A proline set within a helix is the landmark of this site on a bacterial NAD-binding protein. Around it lie alanines and other nonpolar residues, and farther along runs a glycine-rich loop.

Target sequence: MIVALNIAAMSEALTPATKAGVNPDLVYQAIRGGLAGSTVLDAKAPMVMDRNFKPGFRIDLHIKDLANALDTSHGVGAQLPLTAAVMEMMQALRADGLGTADHSALACYYEKLAKVEVTR

Starting minibinder, 92 residues: SDMREVERIIRETAERNPLAASAQRAFVLILQLNFGLSDERILELLQRARRVYERAAAGTDPSDEEAQLAATKEMILAQVESMEEVKREMQQ

A model of the two together, with the target as the first chain:
Amino acid sequence: MIVALNIAAMSEALTPATKAGVNPDLVYQAIRGGLAGSTVLDAKAPMVMDRNFKPGFRIDLHIKDLANALDTSHGVGAQLPLTAAVMEMMQALRADGLGTADHSALACYYEKLAKVEVTR
Amino acid sequence: SDMREVERIIRETAERNPLAASAQRAFVLILQLNFGLSDERILELLQRARRVYERAAAGTDPSDEEAQLAATKEMILAQVESMEEVKREMQQ
């Protein structure tokens, strides 16, 4: 759950920057080395910028994790709106044939909407 | 509250330039989660980058896509500079 949200946040930082003509590597370097999320960022931002979606951790498997988190929260009457949104994005990517790609391919959801590829 | 003002700034930007507003939302999220900054410091840095955007967009037509992309680029570069500044402060 936390890893999925970190990849989504990363994608939301890198995609608008790329669309505006900023090298996403500059954004990545600025973010890295902060207090939290550096491990996920350092593992996944290079994969996206280098267009390497060899898993890692497959989108298919991450969907299962998110579904379990949502099922558990609903069983206790809790809501996880951000998790639900990311799961729907991953489901859309799976429908596009990316179920066996690394979960960093979540960035492709944003790239499709912005019509840009996050490359360095 | 400082966070209400952050939200107002982003909404106002979105009326003119949705891409710039998206970059502002990502910036605020990174400052909160990755750098752990106070709401006051976040507002300060957001306003600094917004002023860069406004200067770059001054005198341009909001419908001029190239002008708005260029202004957004300048704003994002200012946001990058601010994140580097925060990192330097954390190491002192």

The binder meets the target through its helices 2 and 4. Each variant is made from the template, the best design so far, and compared with it. All structures and changes in binding here are computed, not measured.

## A26G/M83F

Binder Ala26, in helix 2, rests on target Ala13, and binder Met83, in helix 4, on target Ala30 and Ile31. What happens when one shrinks and the other turns aromatic?

Prediction: The variant outperforms the start in silico and becomes the template. Phe83 keeps methionine's partners, Gly26 only grazes the target, and binder Ile30 gains target Ala9 and Ala13. Helix 2 may settle closer, or the ring may fit better; the two effects cannot be separated.

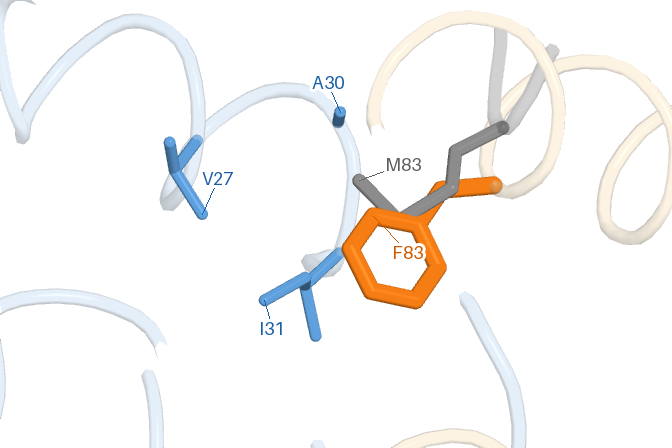
M83F beside target Val27, Ala30 and Ile31, with the old side chain gray, the new one orange and target residues blue. Dashes in these pictures mark polar contacts in a single prediction; the text follows the consensus of the predictions, so the two can differ.

## I30W

Binder Ile30 sits against target Ala9, Ala13 and Ile31. How does tryptophan fare there?

Prediction: It underperforms in silico and is dropped. Trp30 reaches target Met10 and Leu41 and hydrogen-bonds to the Ile31 backbone, but leaves Ala13, while binder Asn34 loses its own bond to that backbone. The bulky ring probably disturbs a close fit.

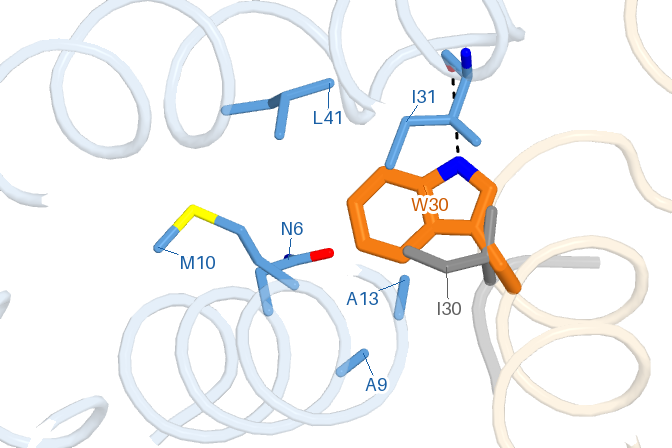
I30W among target Ala9, Met10, Ala13, Ile31 and Leu41.

## D2A/S22R

Binder Asp2, in helix 1, has no steady target contact; binder Ser22, in helix 2, touches target Pro16. What do alanine and arginine bring?

Prediction: The variant ties with the template, which stays. Ala2 remains out of contact, and Arg22 merely brushes target Glu12 and Pro16, apparently forming no lasting salt bridge.

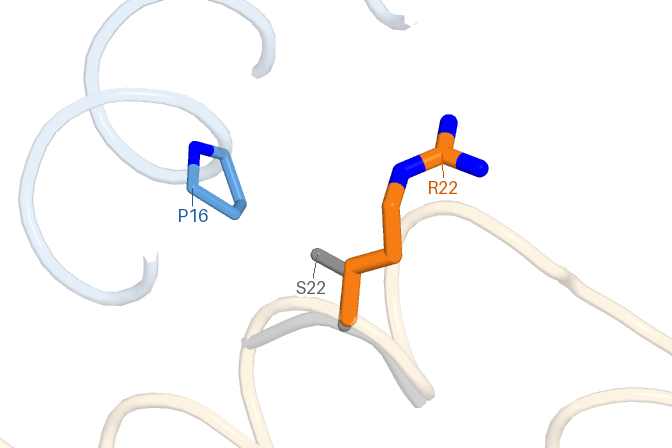
S22R beside target Pro16.

## K73F/E84T

In binder helix 4, Lys73 lies on target Val22 and Glu84 on target Ala30. What follows when both lose their charge?

Prediction: The pair underperforms by a wide margin in silico and is discarded. No reliable bound arrangement emerges, so contacts cannot explain the loss. A rigid ring may fit poorly at 73, or threonine may weaken the helix.

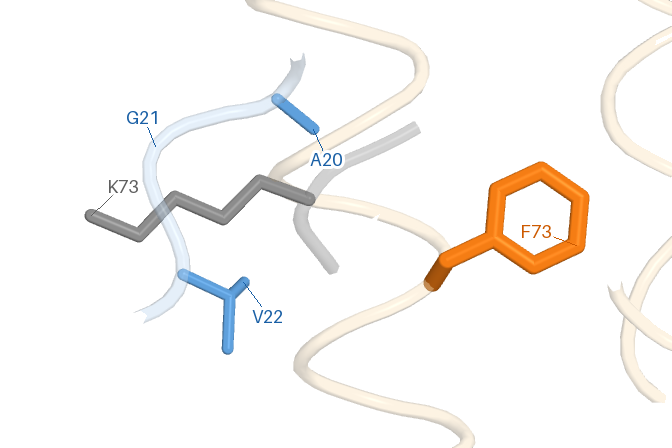
K73F laid onto the template's pose, near target Ala20, Gly21 and Val22.

## K73W/V80Y

Binder Lys73 meets target Val22, and binder Val80 meets target Leu26 and Val27. What if both become aromatic?

Prediction: In silico, this variant underperforms badly, and the template stands. Its placement on the target is uncertain. Crowding of helix 4 is plausible, but either ring could be responsible.

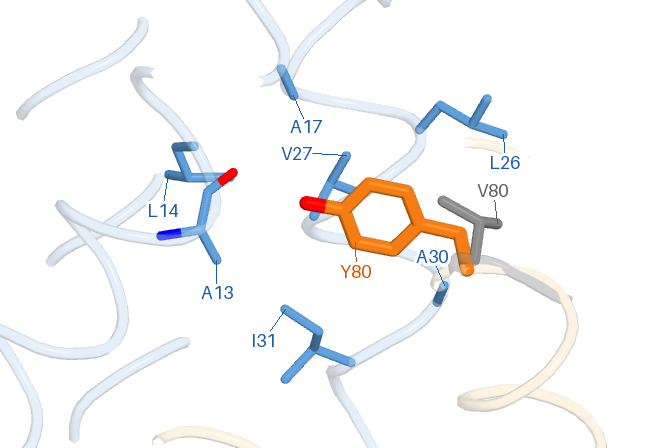
V80Y laid onto the template's pose, near target Ala17, Leu26, Val27 and Ile31.

## R16K/S22M

Binder Arg16, in helix 1, lacks a steady target partner, while binder Ser22 touches target Pro16. How do lysine and methionine compare?

Prediction: Together they outperform the template in silico and are carried forward. Met22 spreads across target Glu12, Thr15, Pro16, Tyr110 and Leu113. Since Lys16 makes no steady contact, the likelier cause is methionine's flexible, nonpolar chain covering a patch beyond serine's reach.

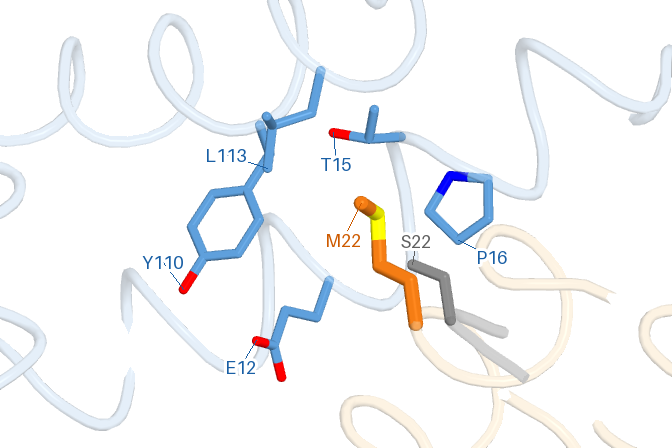
S22M with target Glu12, Thr15, Pro16, Tyr110 and Leu113.

## A23Y/K87Q

Binder Ala23 rests on target Pro16. In helix 4, binder Lys87 touches target Gly33 and hydrogen-bonds to the backbone of Gln29, Ala30 and Arg32. What do tyrosine and glutamine do here?

Prediction: The variant underperforms heavily in silico and is set aside. There is no trustworthy pose to interpret, though tyrosine may be too large for alanine's place against the proline.

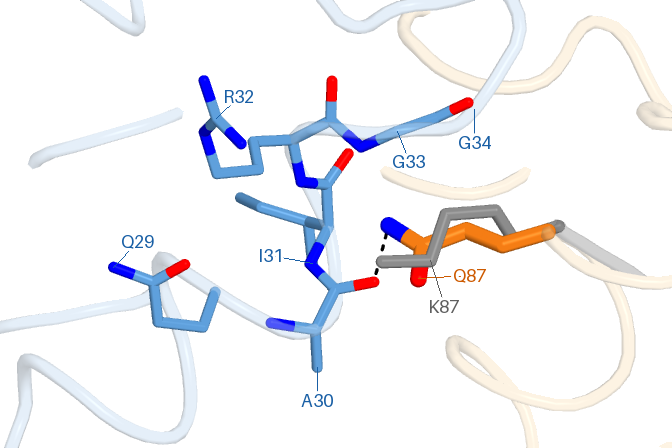
K87Q beside target Gln29 through Gly34.

## L77M/K87V

Binder Leu77 touches target Val22, and binder Lys87 bonds to the target backbone at Gln29, Ala30 and Arg32. What comes of methionine and valine?

Prediction: Performance is about level, and neither edit is kept. Met77 still meets target Val22, while Val87 retains only target Gly33. Lysine's bonds thus seem dispensable, which casts suspicion on A23Y in the previous variant.

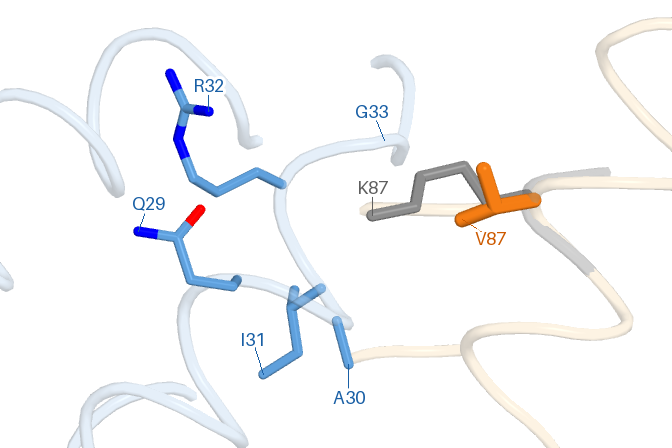
K87V beside target Gln29 through Gly33.

## K73R

Binder Lys73 contacts target Val22. Does it matter which basic residue sits here?

Prediction: Arginine matches lysine in silico, so the template is unchanged. Arg73 shifts to target Ala20, suggesting that either flexible, charged chain can adapt to this spot.

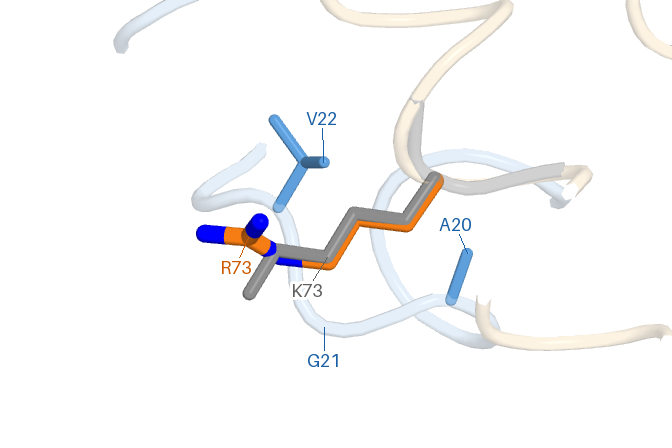
K73R near target Ala20, Gly21 and Val22.

## L33R

Binder Leu33, in helix 2, leans on target Leu5. What does a positive charge change?

Prediction: The result is much the same, and leucine stays. Arg33 keeps target Leu5 and hydrogen-bonds to target Asn6 and the Ile2 backbone. Neighboring binder Asn34 loses bonds to target Ile31 and Ser38, perhaps cancelling the gain.

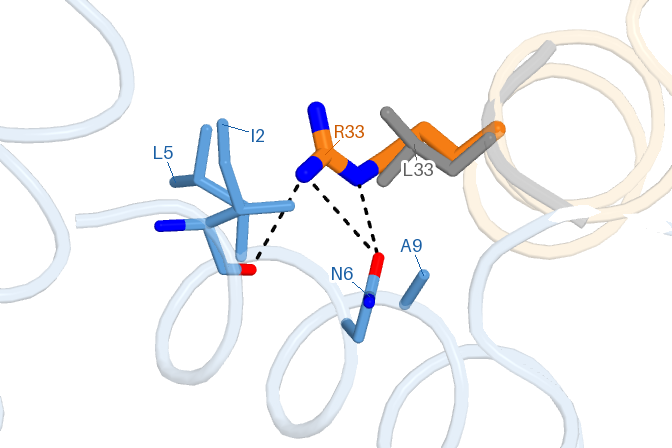
L33R with target Ile2, Leu5, Asn6 and Ala9.

## M22R/E84A

Binder Met22 covers the patch around target Pro16 and Tyr110, and binder Glu84 touches target Ala30. How do arginine and alanine serve instead?

Prediction: They underperform in silico and are not adopted. Arg22 only skims target Glu12 and Pro16, and Ala84 scarcely reaches target Ala30. Lost methionine packing is the likely cause, consistent with arginine earlier doing no better than serine.

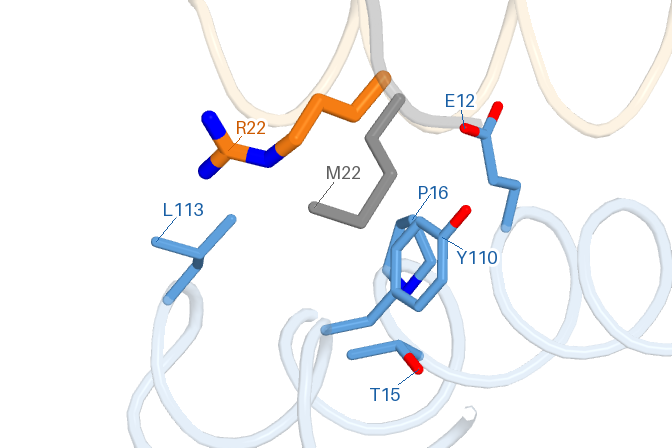
M22R with target Glu12, Thr15, Pro16, Tyr110 and Leu113.

## N34Y

Binder Asn34 touches target Gly37 and hydrogen-bonds to the backbone of Ile31 and Ser38, while its main chain pairs with target Leu35. What happens with tyrosine?

Prediction: The variant runs even with the template, which is retained. Tyr34 lies against target Asn6, Ile31, Gly37 and Leu41, bonds to the Asn6 backbone and pairs its main chain with Ala36. The new contacts seem to offset those lost.

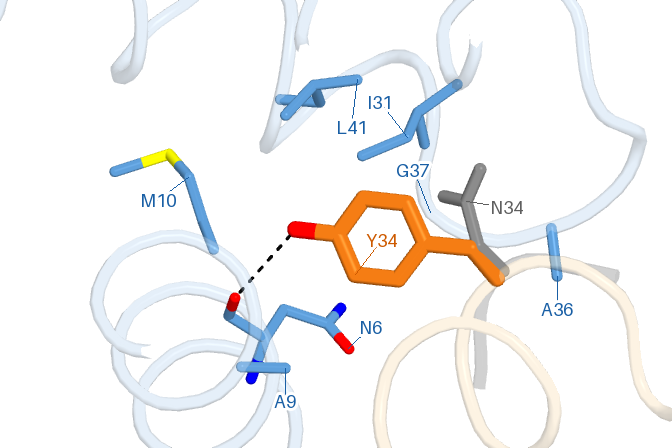
N34Y among target Asn6, Ile31, Ala36, Gly37 and Leu41.

## I76V/E84R

Binder Ile76 sits on target Pro16, Ala17 and Val22, and binder Glu84 on target Ala30. What if the first is shortened and the second reverses its charge?

Prediction: Little changes in silico, and both edits are left behind. Val76 gives up target Pro16, and Arg84 only grazes target Leu26 and Ala30. Valine's remaining nonpolar packing apparently suffices.

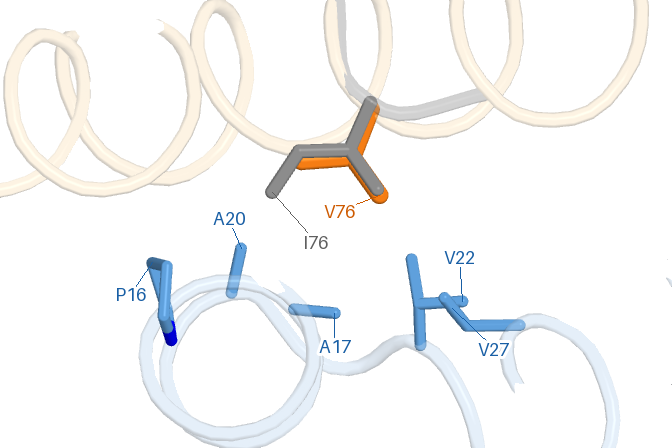
I76V near target Pro16, Ala17 and Val22.

## R25L/L33E

In binder helix 2, Arg25 lies against target Glu12 and Leu33 against target Leu5. How does the design respond to leucine at 25 and glutamate at 33?

Prediction: It underperforms in silico, leaving the template in place. Leu25 still touches target Glu12, but Glu33 leaves target Leu5 and hardly engages anything else. Lost packing at 33 or lost charge complementarity at 25 could explain this.

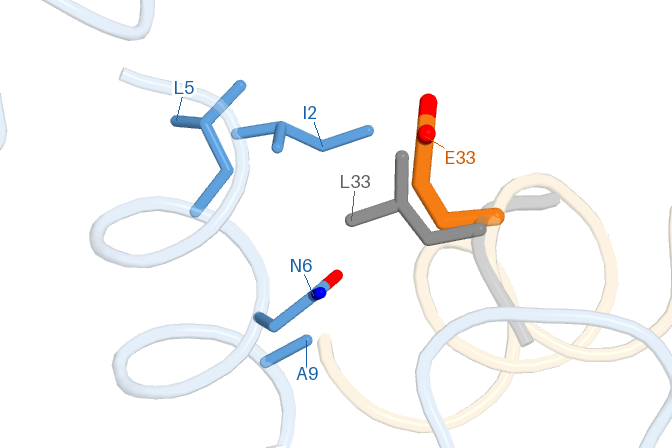
L33E with target Ile2, Leu5, Asn6 and Ala9.

## E84Y/K87I

Binder Glu84 rests on target Ala30, and binder Lys87 bonds to the backbone around it. What do two uncharged replacements do?

Prediction: They perform on a par with the template and are not kept. Tyr84 stays on target Ala30, and Ile87 touches target Gly33 without hydrogen bonds, again suggesting that lysine is replaceable.

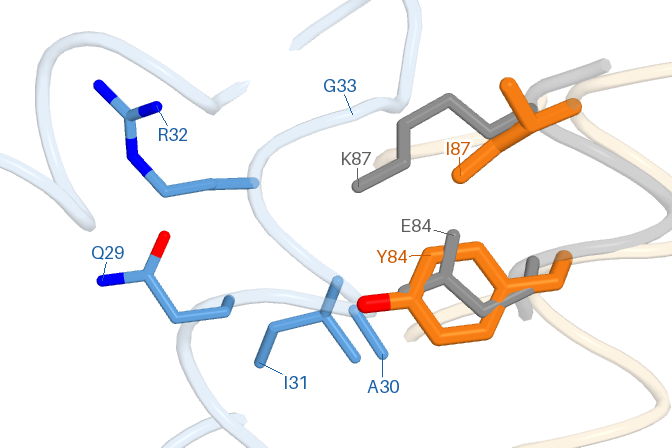
E84Y/K87I beside target Gln29 through Gly33.

## M90Q

Binder Met90, late in helix 4, lies on target loop residues Gly34 and Leu35. How does a polar amide compare?

Prediction: Glutamine outperforms methionine in silico and joins the template. Gln90 still touches target Leu35 and now hydrogen-bonds to its backbone, while binder Asn34 rearranges its bonds along the loop. An amide probably suits exposed backbone better than a nonpolar chain does.

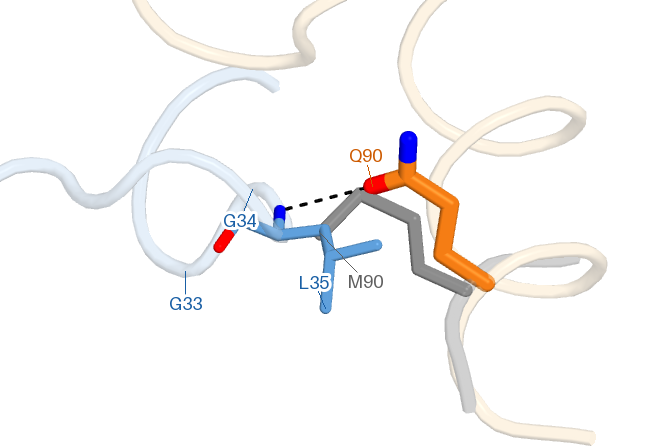
M90Q beside target Gly33, Gly34 and Leu35.

## L19I/N34V

Binder Leu19, in helix 2, touches target Pro16 and Lys19. Binder Asn34 now touches target Ile31 and bonds to the backbone of Ala36 and Gly37. What do beta-branched residues offer?

Prediction: The variant is about equal in silico, so the template holds. Ile19 adds target Ala114. Val34 keeps target Ile31 and pairs its main chain with Leu35, Ala36 and Gly37, so the hold on this loop probably depends mostly on backbone.

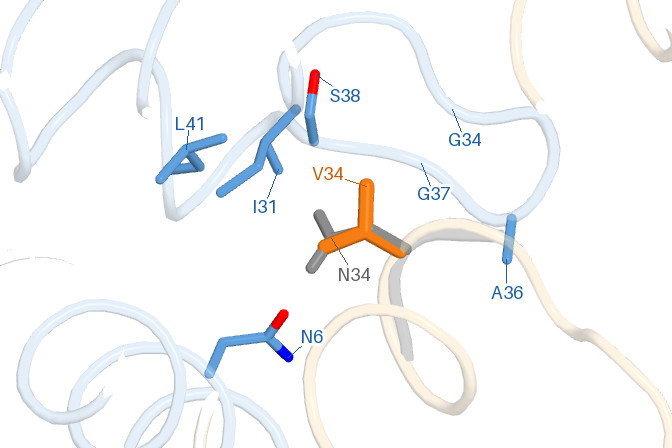
N34V near target Ile31, Ala36, Gly37 and Ser38.

## What this target wants

The best design carries R16K/S22M/A26G/M83F/M90Q. It far outperforms the start in silico, and its interface is predicted with confidence.

Final sequence: SDMREVERIIRETAEKNPLAAMAQRGFVLILQLNFGLSDERILELLQRARRVYERAAAGTDPSDEEAQLAATKEMILAQVESFEEVKREQQQ

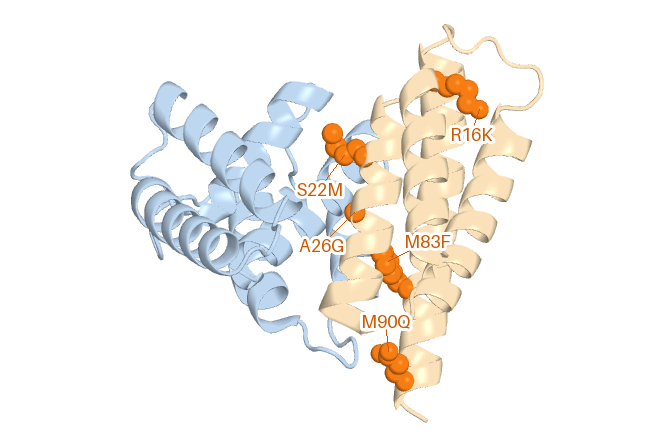
The final complex, with the target pale blue, the binder pale orange and side chains that differ from the start as orange spheres.

The predictions favor close nonpolar packing on the target's helices and hydrogen bonds to its loop. On binder helix 2, that means methionine at 22, reaching from target Pro16 to Tyr110 and Leu113, and isoleucine at 30, with small residues at 23 and 26. On helix 4, it means aliphatic residues at 76, 77 and 80, phenylalanine at 83, and glutamine at 90 for the backbone of target Leu35. Gly26 and Phe83 are supported only as a pair, whereas Gln90 helps on its own.

Binder positions 34, 84 and 87 accept quite different side chains, and extra contacts alone do not ensure better predicted binding. The predictions disfavor tryptophan at 30 and, less certainly because the edits come in pairs, trading Met22 for arginine or combining R25L with L33E. The largest computed losses all involve an aromatic ring at 23, 73 or 80, though none is tested alone, so the favored choices remain compact side chains at 23 and 80 and a flexible, basic one at 73.